A cysteine in a loop, with two more cysteines at the same site, is the landmark of this target, a bacterial TRASH domain-containing protein. The binder is an antibody Fv. All structures here are models, and every effect on binding comes from calculation rather than experiment.

Target sequence: MLGVRVSISQTDEKGMETMALAKDPVCGMTVDPDLVHTQKSEYESKTYYFCSPGCKEAFDKEPDKYVSPSEAG

Starting Fv: VH: QVQLVQSGAEVKKPGASVKVSCKASGYTFERPVFSWVRQAPGQGIEWMGWILDDGDVPNYAQKVQGRVTMTTDRSTSTAYMDLRSLRSDDTAVYYCARRLIPAGTPGLNDDALDVWGQGTTVTVSS VL: DVVMTQSPLSLPVTLGQPASISCRSSQSYNPLLLMIALNWFQQRPGQSPRRLIYKASNRASGVPDRFSGSGSGTDFTLKISRVEAEDVGFYYCMQGLDGPYTFGGGTKVEIK

Numbering runs sequentially along each chain. Binder residues are marked HC (heavy chain) or LC (light chain), and unmarked residues belong to the target. Each mutant is built on, and compared with, the best design so far, called the incumbent. The first incumbent is the starting Fv, which the modelling cannot place reliably on the target.

What does LC p.Asp98Asn/p.Tyr101Gly do? Predicted affinity is about the same, and the starting design stays. In CDR-L3, LC Asn98 rests against Val31, while LC Gly101 finds no lasting partner. Without a reliable starting pose, there are no earlier contacts to compare.

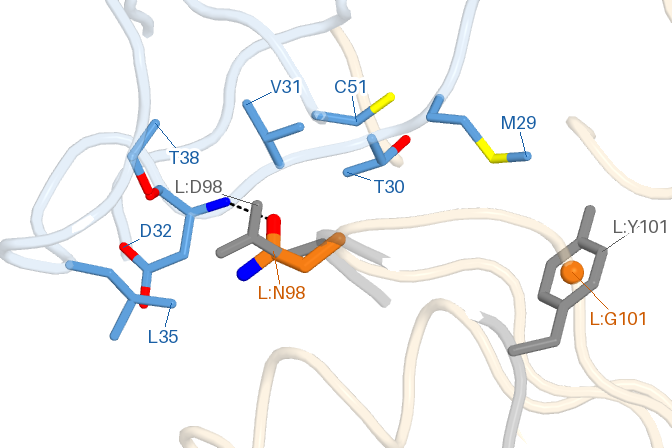
LC p.Asp98Asn/p.Tyr101Gly near Met29, Thr30, Val31 and Asp32, with old side chains gray, new ones orange and target residues blue. The close-ups each come from a single predicted structure, whose polar contacts are dashed; a bond that most other predictions lack is treated as absent in the text.

How does LC p.Leu97Pro/p.Asp98Gln fare? It is a better predicted binder and becomes the incumbent. LC Pro97 only grazes Thr30, and LC Gln98 holds no consistent contact in this model, so the contacts do not explain the gain. Proline may stiffen CDR-L3, but neither substitution is tested alone.

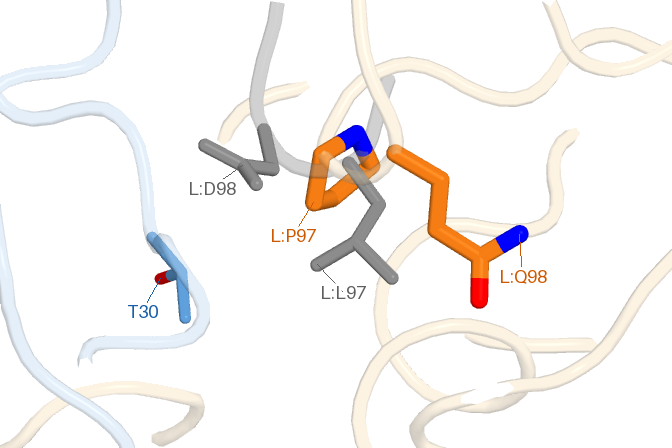
LC p.Leu97Pro/p.Asp98Gln beside Thr30, with the old binder laid onto the new pose.

What follows from HC p.Pro58Ala/p.Leu108Phe/p.Asn109Gly? The trio is predicted to strengthen binding and is carried forward. In CDR-H3, HC Leu108 had no regular partner, whereas HC Phe108 lies against Val6, Leu21, Ala22, Lys23 and Thr30. HC Asn109 brushed Lys23; the glycine instead hydrogen-bonds to Thr30 through its backbone. HC position 58, in CDR-H2, engages nothing either way.

The backbone bond to Lys23 shifts from HC Gly104 to HC Gly107, while HC Asp56 loses a hydrogen bond to Tyr66 and HC Pro106 leaves Ala22. A broad ring covering a largely nonpolar patch is a plausible benefit, though the credit belongs to the set.

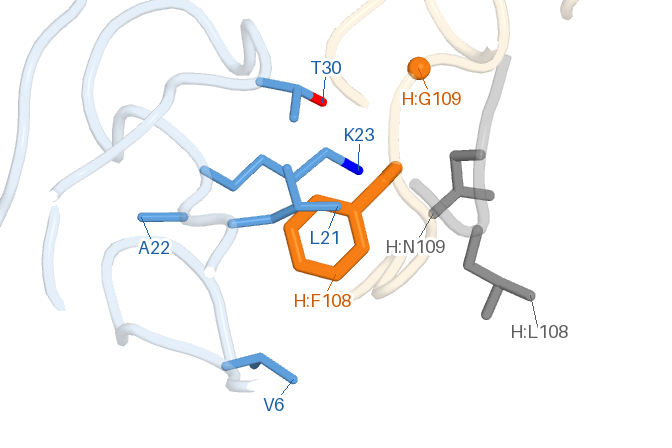
HC p.Leu108Phe/p.Asn109Gly with Val6, Leu21, Ala22, Lys23 and Thr30.

What is the effect of HC p.Arg99Gly? Predicted affinity is far lower, and the mutant is dropped. HC Arg99, in CDR-H3, hydrogen-bonds to the backbone of Cys27, the landmark cysteine. Glycine has no side chain to do so, and LC Leu32 also comes away from Ile8. This lone substitution suggests that the long hydrogen-bond donor helps anchor the interface.

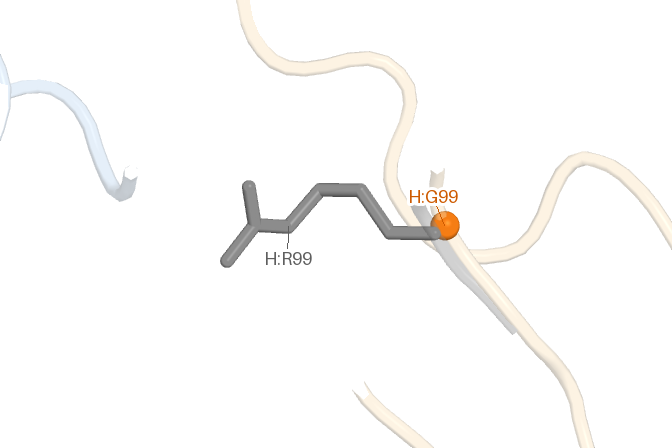
HC p.Arg99Gly, with the old binder laid onto the new pose and no target residue near enough to draw.

Where does HC p.Val33Ile with LC p.Asn30Leu lead? It is expected to be a weaker binder, so the incumbent remains. In CDR-H1, HC Ile33 sits more fully on Cys27 than valine did, but HC Leu52 leaves Val26. In CDR-L1, LC Asn30 lay against Asp32 and hydrogen-bonded to it, and leucine does neither. Losing that polar partnership may outweigh the added packing.

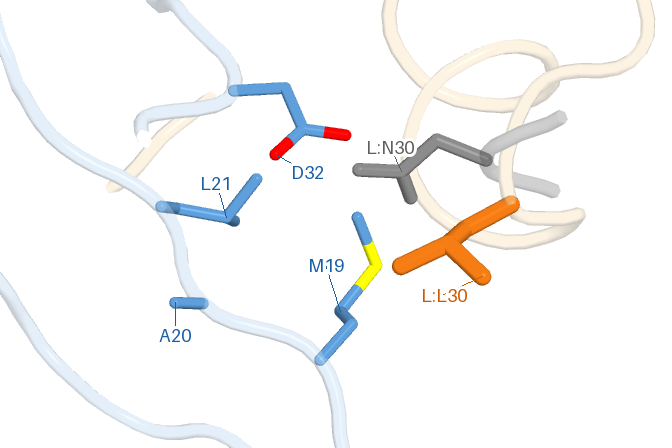
LC p.Asn30Leu near Met19, Ala20, Leu21 and Asp32.

How does HC p.Arg31Phe with LC p.Tyr101Trp compare? The pair is predicted to destabilize the complex and is set aside. HC Arg31, in CDR-H1, only skimmed Val26, while phenylalanine covers Leu2, Cys27 and Gly28, and HC Asp111 gains a bond to the Thr30 backbone. However, LC Trp101 loses the tyrosine's light touch on Met29, HC Ile101 leaves Cys27, and LC Gln98 gives up a hydrogen bond to Thr38 seen in the incumbent. The new packing seems to come at the expense of existing contacts.

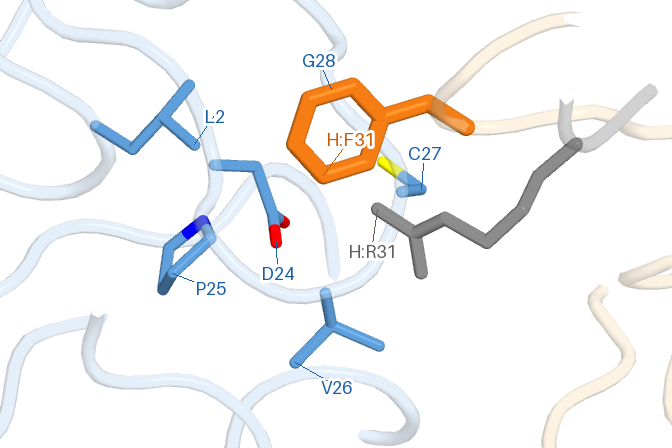
HC p.Arg31Phe with Leu2, Val26, Cys27 and Gly28, the old binder laid onto the new pose.

And HC p.Arg31Thr alone? It is a poorer predicted binder and is not kept. Threonine loses the faint contact with Val26, and although HC Arg99 gains Gly28, HC Ile101 again leaves Cys27. Since both replacements share that loss, HC Arg31 may matter indirectly, by helping to position CDR-H3.

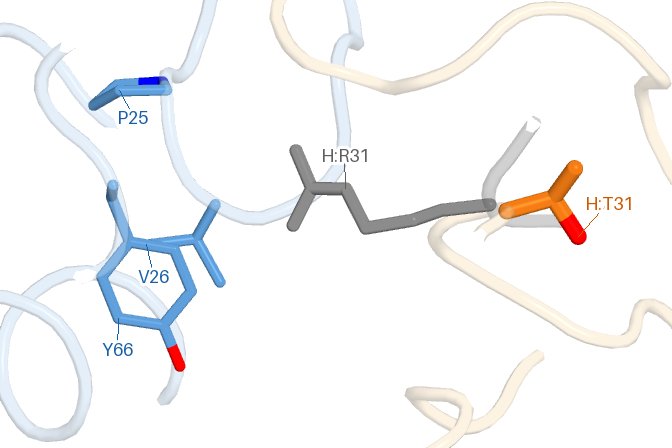
HC p.Arg31Thr near Pro25, Val26 and Tyr66.

What comes of HC p.Asp56Arg with LC p.Leu33Val? Predicted affinity is lower, leaving the incumbent in place. HC Asp56, in CDR-H2, formed a salt bridge with Lys65 while lying near the like-charged Glu62. Arginine puts a positive charge against Lys65, and the HC Asp54 salt bridge to that lysine also goes.

In CDR-L1, the shorter LC Val33 keeps Leu21 and Asp32 but loses Thr30, and LC Asn30 stops packing on Asp32. Repulsion and thinner packing could both contribute, despite a new hydrogen bond from HC Asn59 to Ser52.

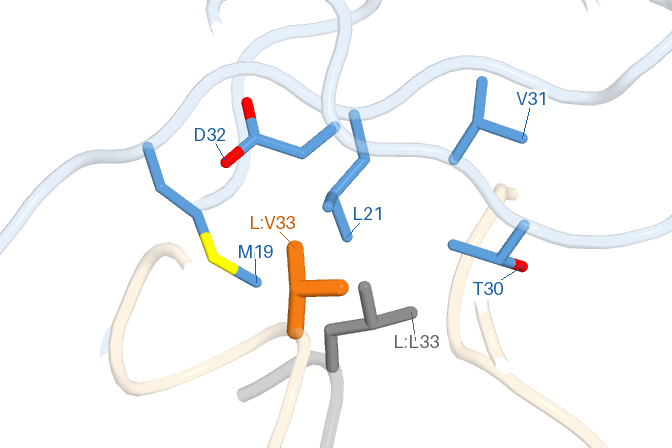
LC p.Leu33Val with Leu21, Thr30 and Asp32.

What about HC p.Leu52Arg/p.Asp54Val? This CDR-H2 pair is predicted to weaken binding and is discarded. HC Leu52 covered Val26 and Cys27; arginine keeps Val26 and bonds to its backbone, but leaves the cysteine. HC Val54 cannot replace the aspartate's salt bridge with Lys65. LC Asn30 also trades its bond to Asp32 for packing on Met19. The new contacts apparently do not repay these losses.

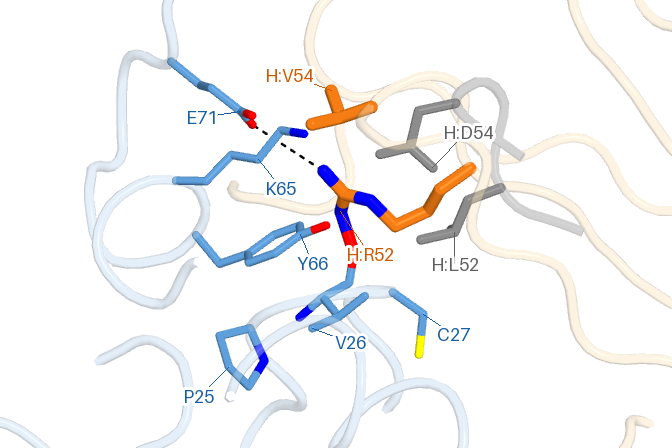
HC p.Leu52Arg/p.Asp54Val with Val26, Cys27 and Lys65.

How does HC p.Asp56Ile/p.Asp111Glu turn out? It is expected to be a stronger binder and takes over as incumbent. HC Asp111, in CDR-H3, had no stable contact. Glutamate, one carbon longer, forms a salt bridge with Lys23, lies on Met29 and Thr30, and hydrogen-bonds to both the side chain and backbone of Thr30.

HC Ile56 gives up the Lys65 salt bridge and lightly touches Ala58, Lys65 and Tyr66, but it also removes a negative charge near Glu62. HC Leu52 leaves Val26, and HC Gly107 loses its bond to Lys23. Longer reach and reduced repulsion are both possible explanations.

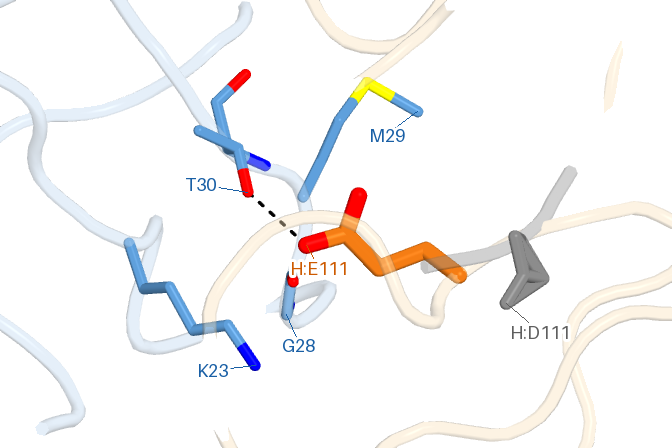
HC p.Asp111Glu with Lys23, Met29 and Thr30.

What happens with HC p.Thr105Ser/p.Pro106Val? Predicted affinity is essentially unchanged, so the incumbent holds. In CDR-H3, HC Ser105 only brushes Met1, on which threonine packed, and HC Val106 grazes Lys23 where proline grazed Met1. Backbone bonds appear from HC Gly107 to Lys23 and from LC Gln98 to Thr30. This stretch seems tolerant, or its gains and losses cancel.

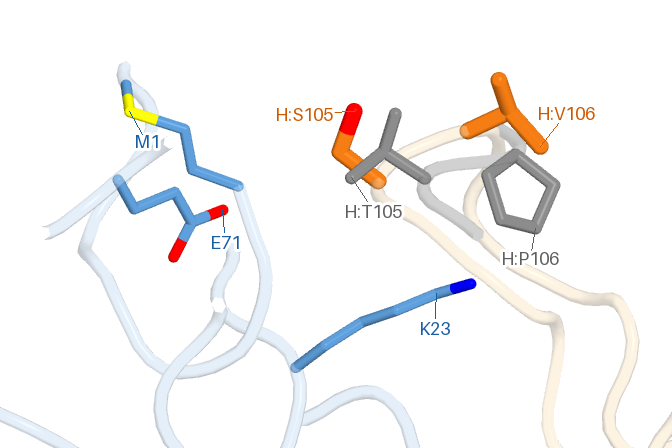
HC p.Thr105Ser/p.Pro106Val near Met1 and Lys23.

What does HC p.Leu52Glu/p.Phe108Val bring? It is a much poorer predicted binder and is rejected. HC Glu52 merely skims Val26 and Cys27, where leucine packed on the cysteine. HC Val108 keeps none of the ring's contacts with Met1, Val6, Leu21, Ala22, Lys23 and Thr30, and HC Glu111 comes off Met29.

HC Pro106 moves onto Val6 and Leu21, and the HC Pro102 backbone bonds to Lys23, apparently without compensating. Two nonpolar contact areas are disturbed at once, so the cost cannot be divided between them.

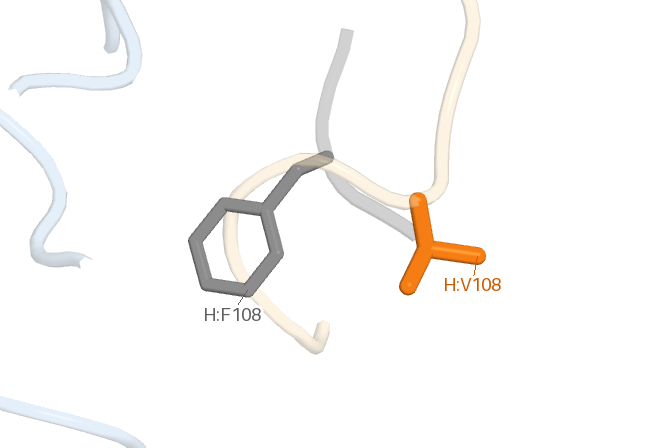
HC p.Phe108Val, with the old binder laid onto the new pose and no target residue within drawing distance.

How does HC p.Gly107Asp/p.Glu111Asn perform? It is expected to bind about as well as the incumbent, which stays. HC Asp107 makes a backbone hydrogen bond to Lys23, which glycine only brushed, while HC Asn111 loses all the glutamate's contacts with Lys23, Met29 and Thr30. The new bond may compensate, or those contacts may be worth less than they appear.

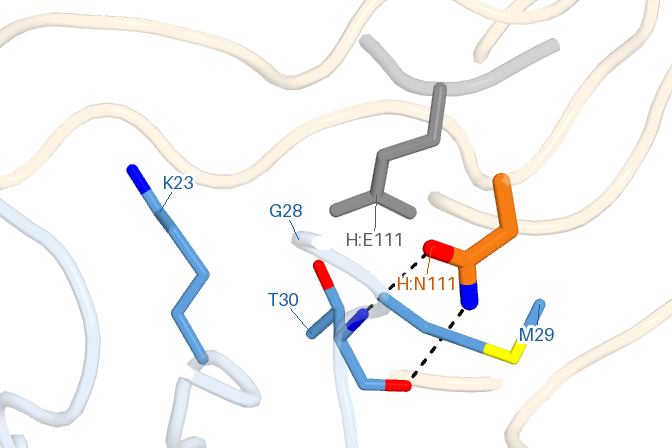
HC p.Glu111Asn near Lys23, Met29 and Thr30.

What results from HC p.Val57Asn with LC p.Pro97Ala? The pair is predicted to destabilize the complex greatly and is not retained. HC Val57, in CDR-H2, sat on the helix at Gly54 and Cys55, but the polar asparagine only grazes Gly54. LC Ala97 loses proline's faint contacts with Met29 and Thr30, and neighbouring LC Gln98 loses its packing on Val31 and its bonds to Thr38 and the Asp32 backbone.

HC Arg74 also nears the like-charged Lys65, while HC Leu52 regains Val26 and HC Gly107 its bond to Lys23. Poorer helix packing and a looser CDR-L3 are both plausible causes.

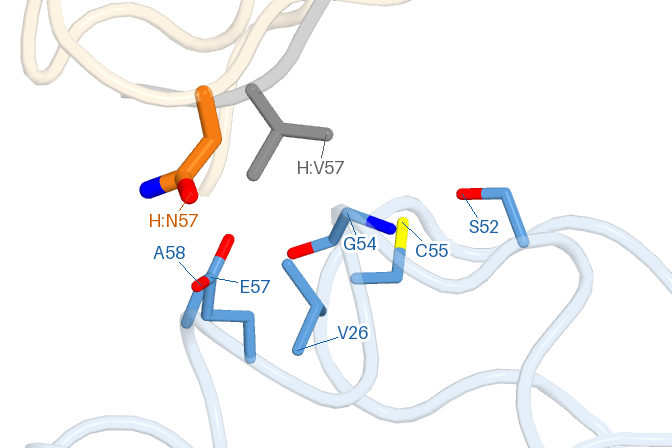
HC p.Val57Asn with Gly54 and Cys55.

What does LC p.Pro100Arg do on its own? Predicted affinity is higher, and this mutant becomes the incumbent. Neither residue at this CDR-L3 position holds a contact with the target. The visible change is that HC Gly107 recovers its backbone bond to Lys23, but that bond also returned in mutants that did not improve. The effect is probably indirect and remains unexplained.

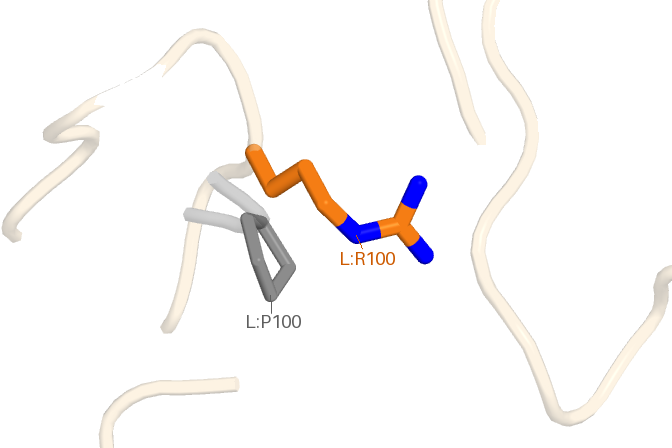
LC p.Pro100Arg, with no target residue close enough to draw.

How about HC p.Arg99Ala with LC p.Gly99Ser? It is expected to be a far weaker binder, and the incumbent stands. Alanine loses the arginine's bond to the Cys27 backbone and its packing on Met29. HC Trp50 leaves Cys27, HC Phe108 leaves Leu21, and the HC Gly107 bond to Lys23 breaks. LC Ser99, in CDR-L3, does sit closer against Met29 and Cys51 than glycine did. Given the earlier result with HC Gly99, the missing arginine is the likelier cause.

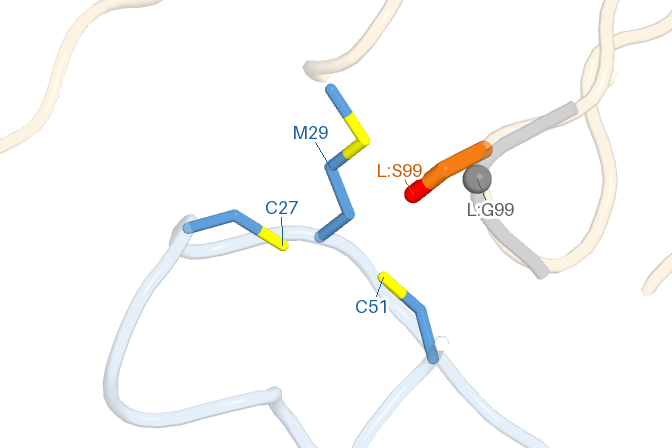
LC p.Gly99Ser with Cys27, Met29 and Cys51.

What is the outcome of HC p.Phe108Tyr with LC p.Leu32Ile? Predicted binding is much the same, and neither substitution is adopted. HC Tyr108 only brushes Lys23, giving up phenylalanine's packing on Val6, Ile8, Leu21, Ala22 and Thr30. In CDR-L1, LC Ile32 keeps Met19 but exchanges Ile8 and Leu21 for Gln10. LC Asn30 loses a bond to the Ala20 backbone, and LC Leu33 leaves Leu21 and Asp32. These losses do not explain the even result, and they caution against calling the phenylalanine's contacts essential.

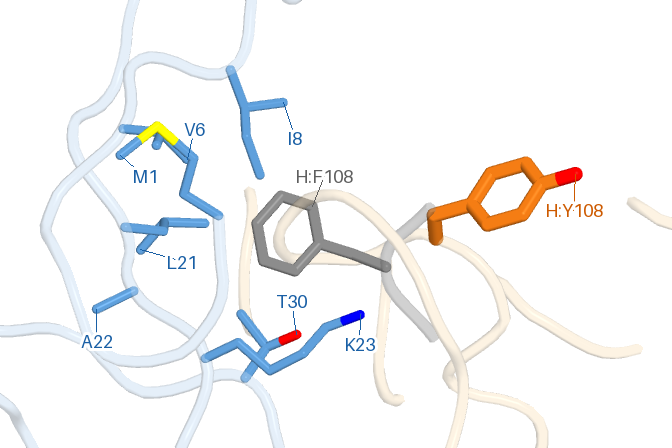
HC p.Phe108Tyr near Val6, Ile8, Leu21 and Lys23.

The best design overall carries HC p.Asp56Ile/p.Pro58Ala/p.Leu108Phe/p.Asn109Gly/p.Asp111Glu and LC p.Leu97Pro/p.Asp98Gln/p.Pro100Arg. It is a far better predicted binder than the start, though its modelled interface is only moderately certain.

Final Fv: VH: QVQLVQSGAEVKKPGASVKVSCKASGYTFERPVFSWVRQAPGQGIEWMGWILDDGIVANYAQKVQGRVTMTTDRSTSTAYMDLRSLRSDDTAVYYCARRLIPAGTPGFGDEALDVWGQGTTVTVSS VL: DVVMTQSPLSLPVTLGQPASISCRSSQSYNPLLLMIALNWFQQRPGQSPRRLIYKASNRASGVPDRFSGSGSGTDFTLKISRVEAEDVGFYYCMQGPQGRYTFGGGTKVEIK

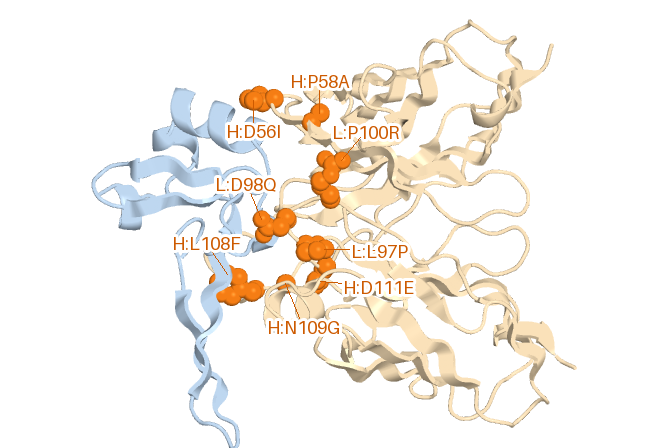
The whole final complex, with the target pale blue, the binder pale orange and side chains that differ from the start as orange spheres.

For this target, the predictions most clearly favor HC Arg99 bonding to the Cys27 backbone and lying on Met29, with nonpolar HC Trp50, HC Leu52 and HC Ile101 gathered around the cysteine. They also favor keeping HC Arg31, despite its scant direct contact, and LC Arg100, for reasons unknown.

Support for the rest comes from combined substitutions and the final model. The strand surface around Val6, Ile8, Met19 and Leu21 suits nonpolar side chains such as LC Leu32 and LC Leu33, along with an aromatic at HC position 108. The helix at Gly54 and Cys55 suits the small, nonpolar HC Val57. Polar contacts complete the site: HC Asp54 with Lys65, the backbones of HC Gly107 and HC Gly109 with Lys23 and Thr30, LC Asn30 with the Ala20 backbone, and LC Gln98, next to LC Pro97, with Thr38 and the Asp32 backbone. HC Glu111 looks optional, as its contacts do not persist in the final model.

The predictions argue against shortening HC Arg99 and, less directly, against a charge at HC position 52, a positive charge beside Lys65, and new packing that displaces existing contacts around Cys27.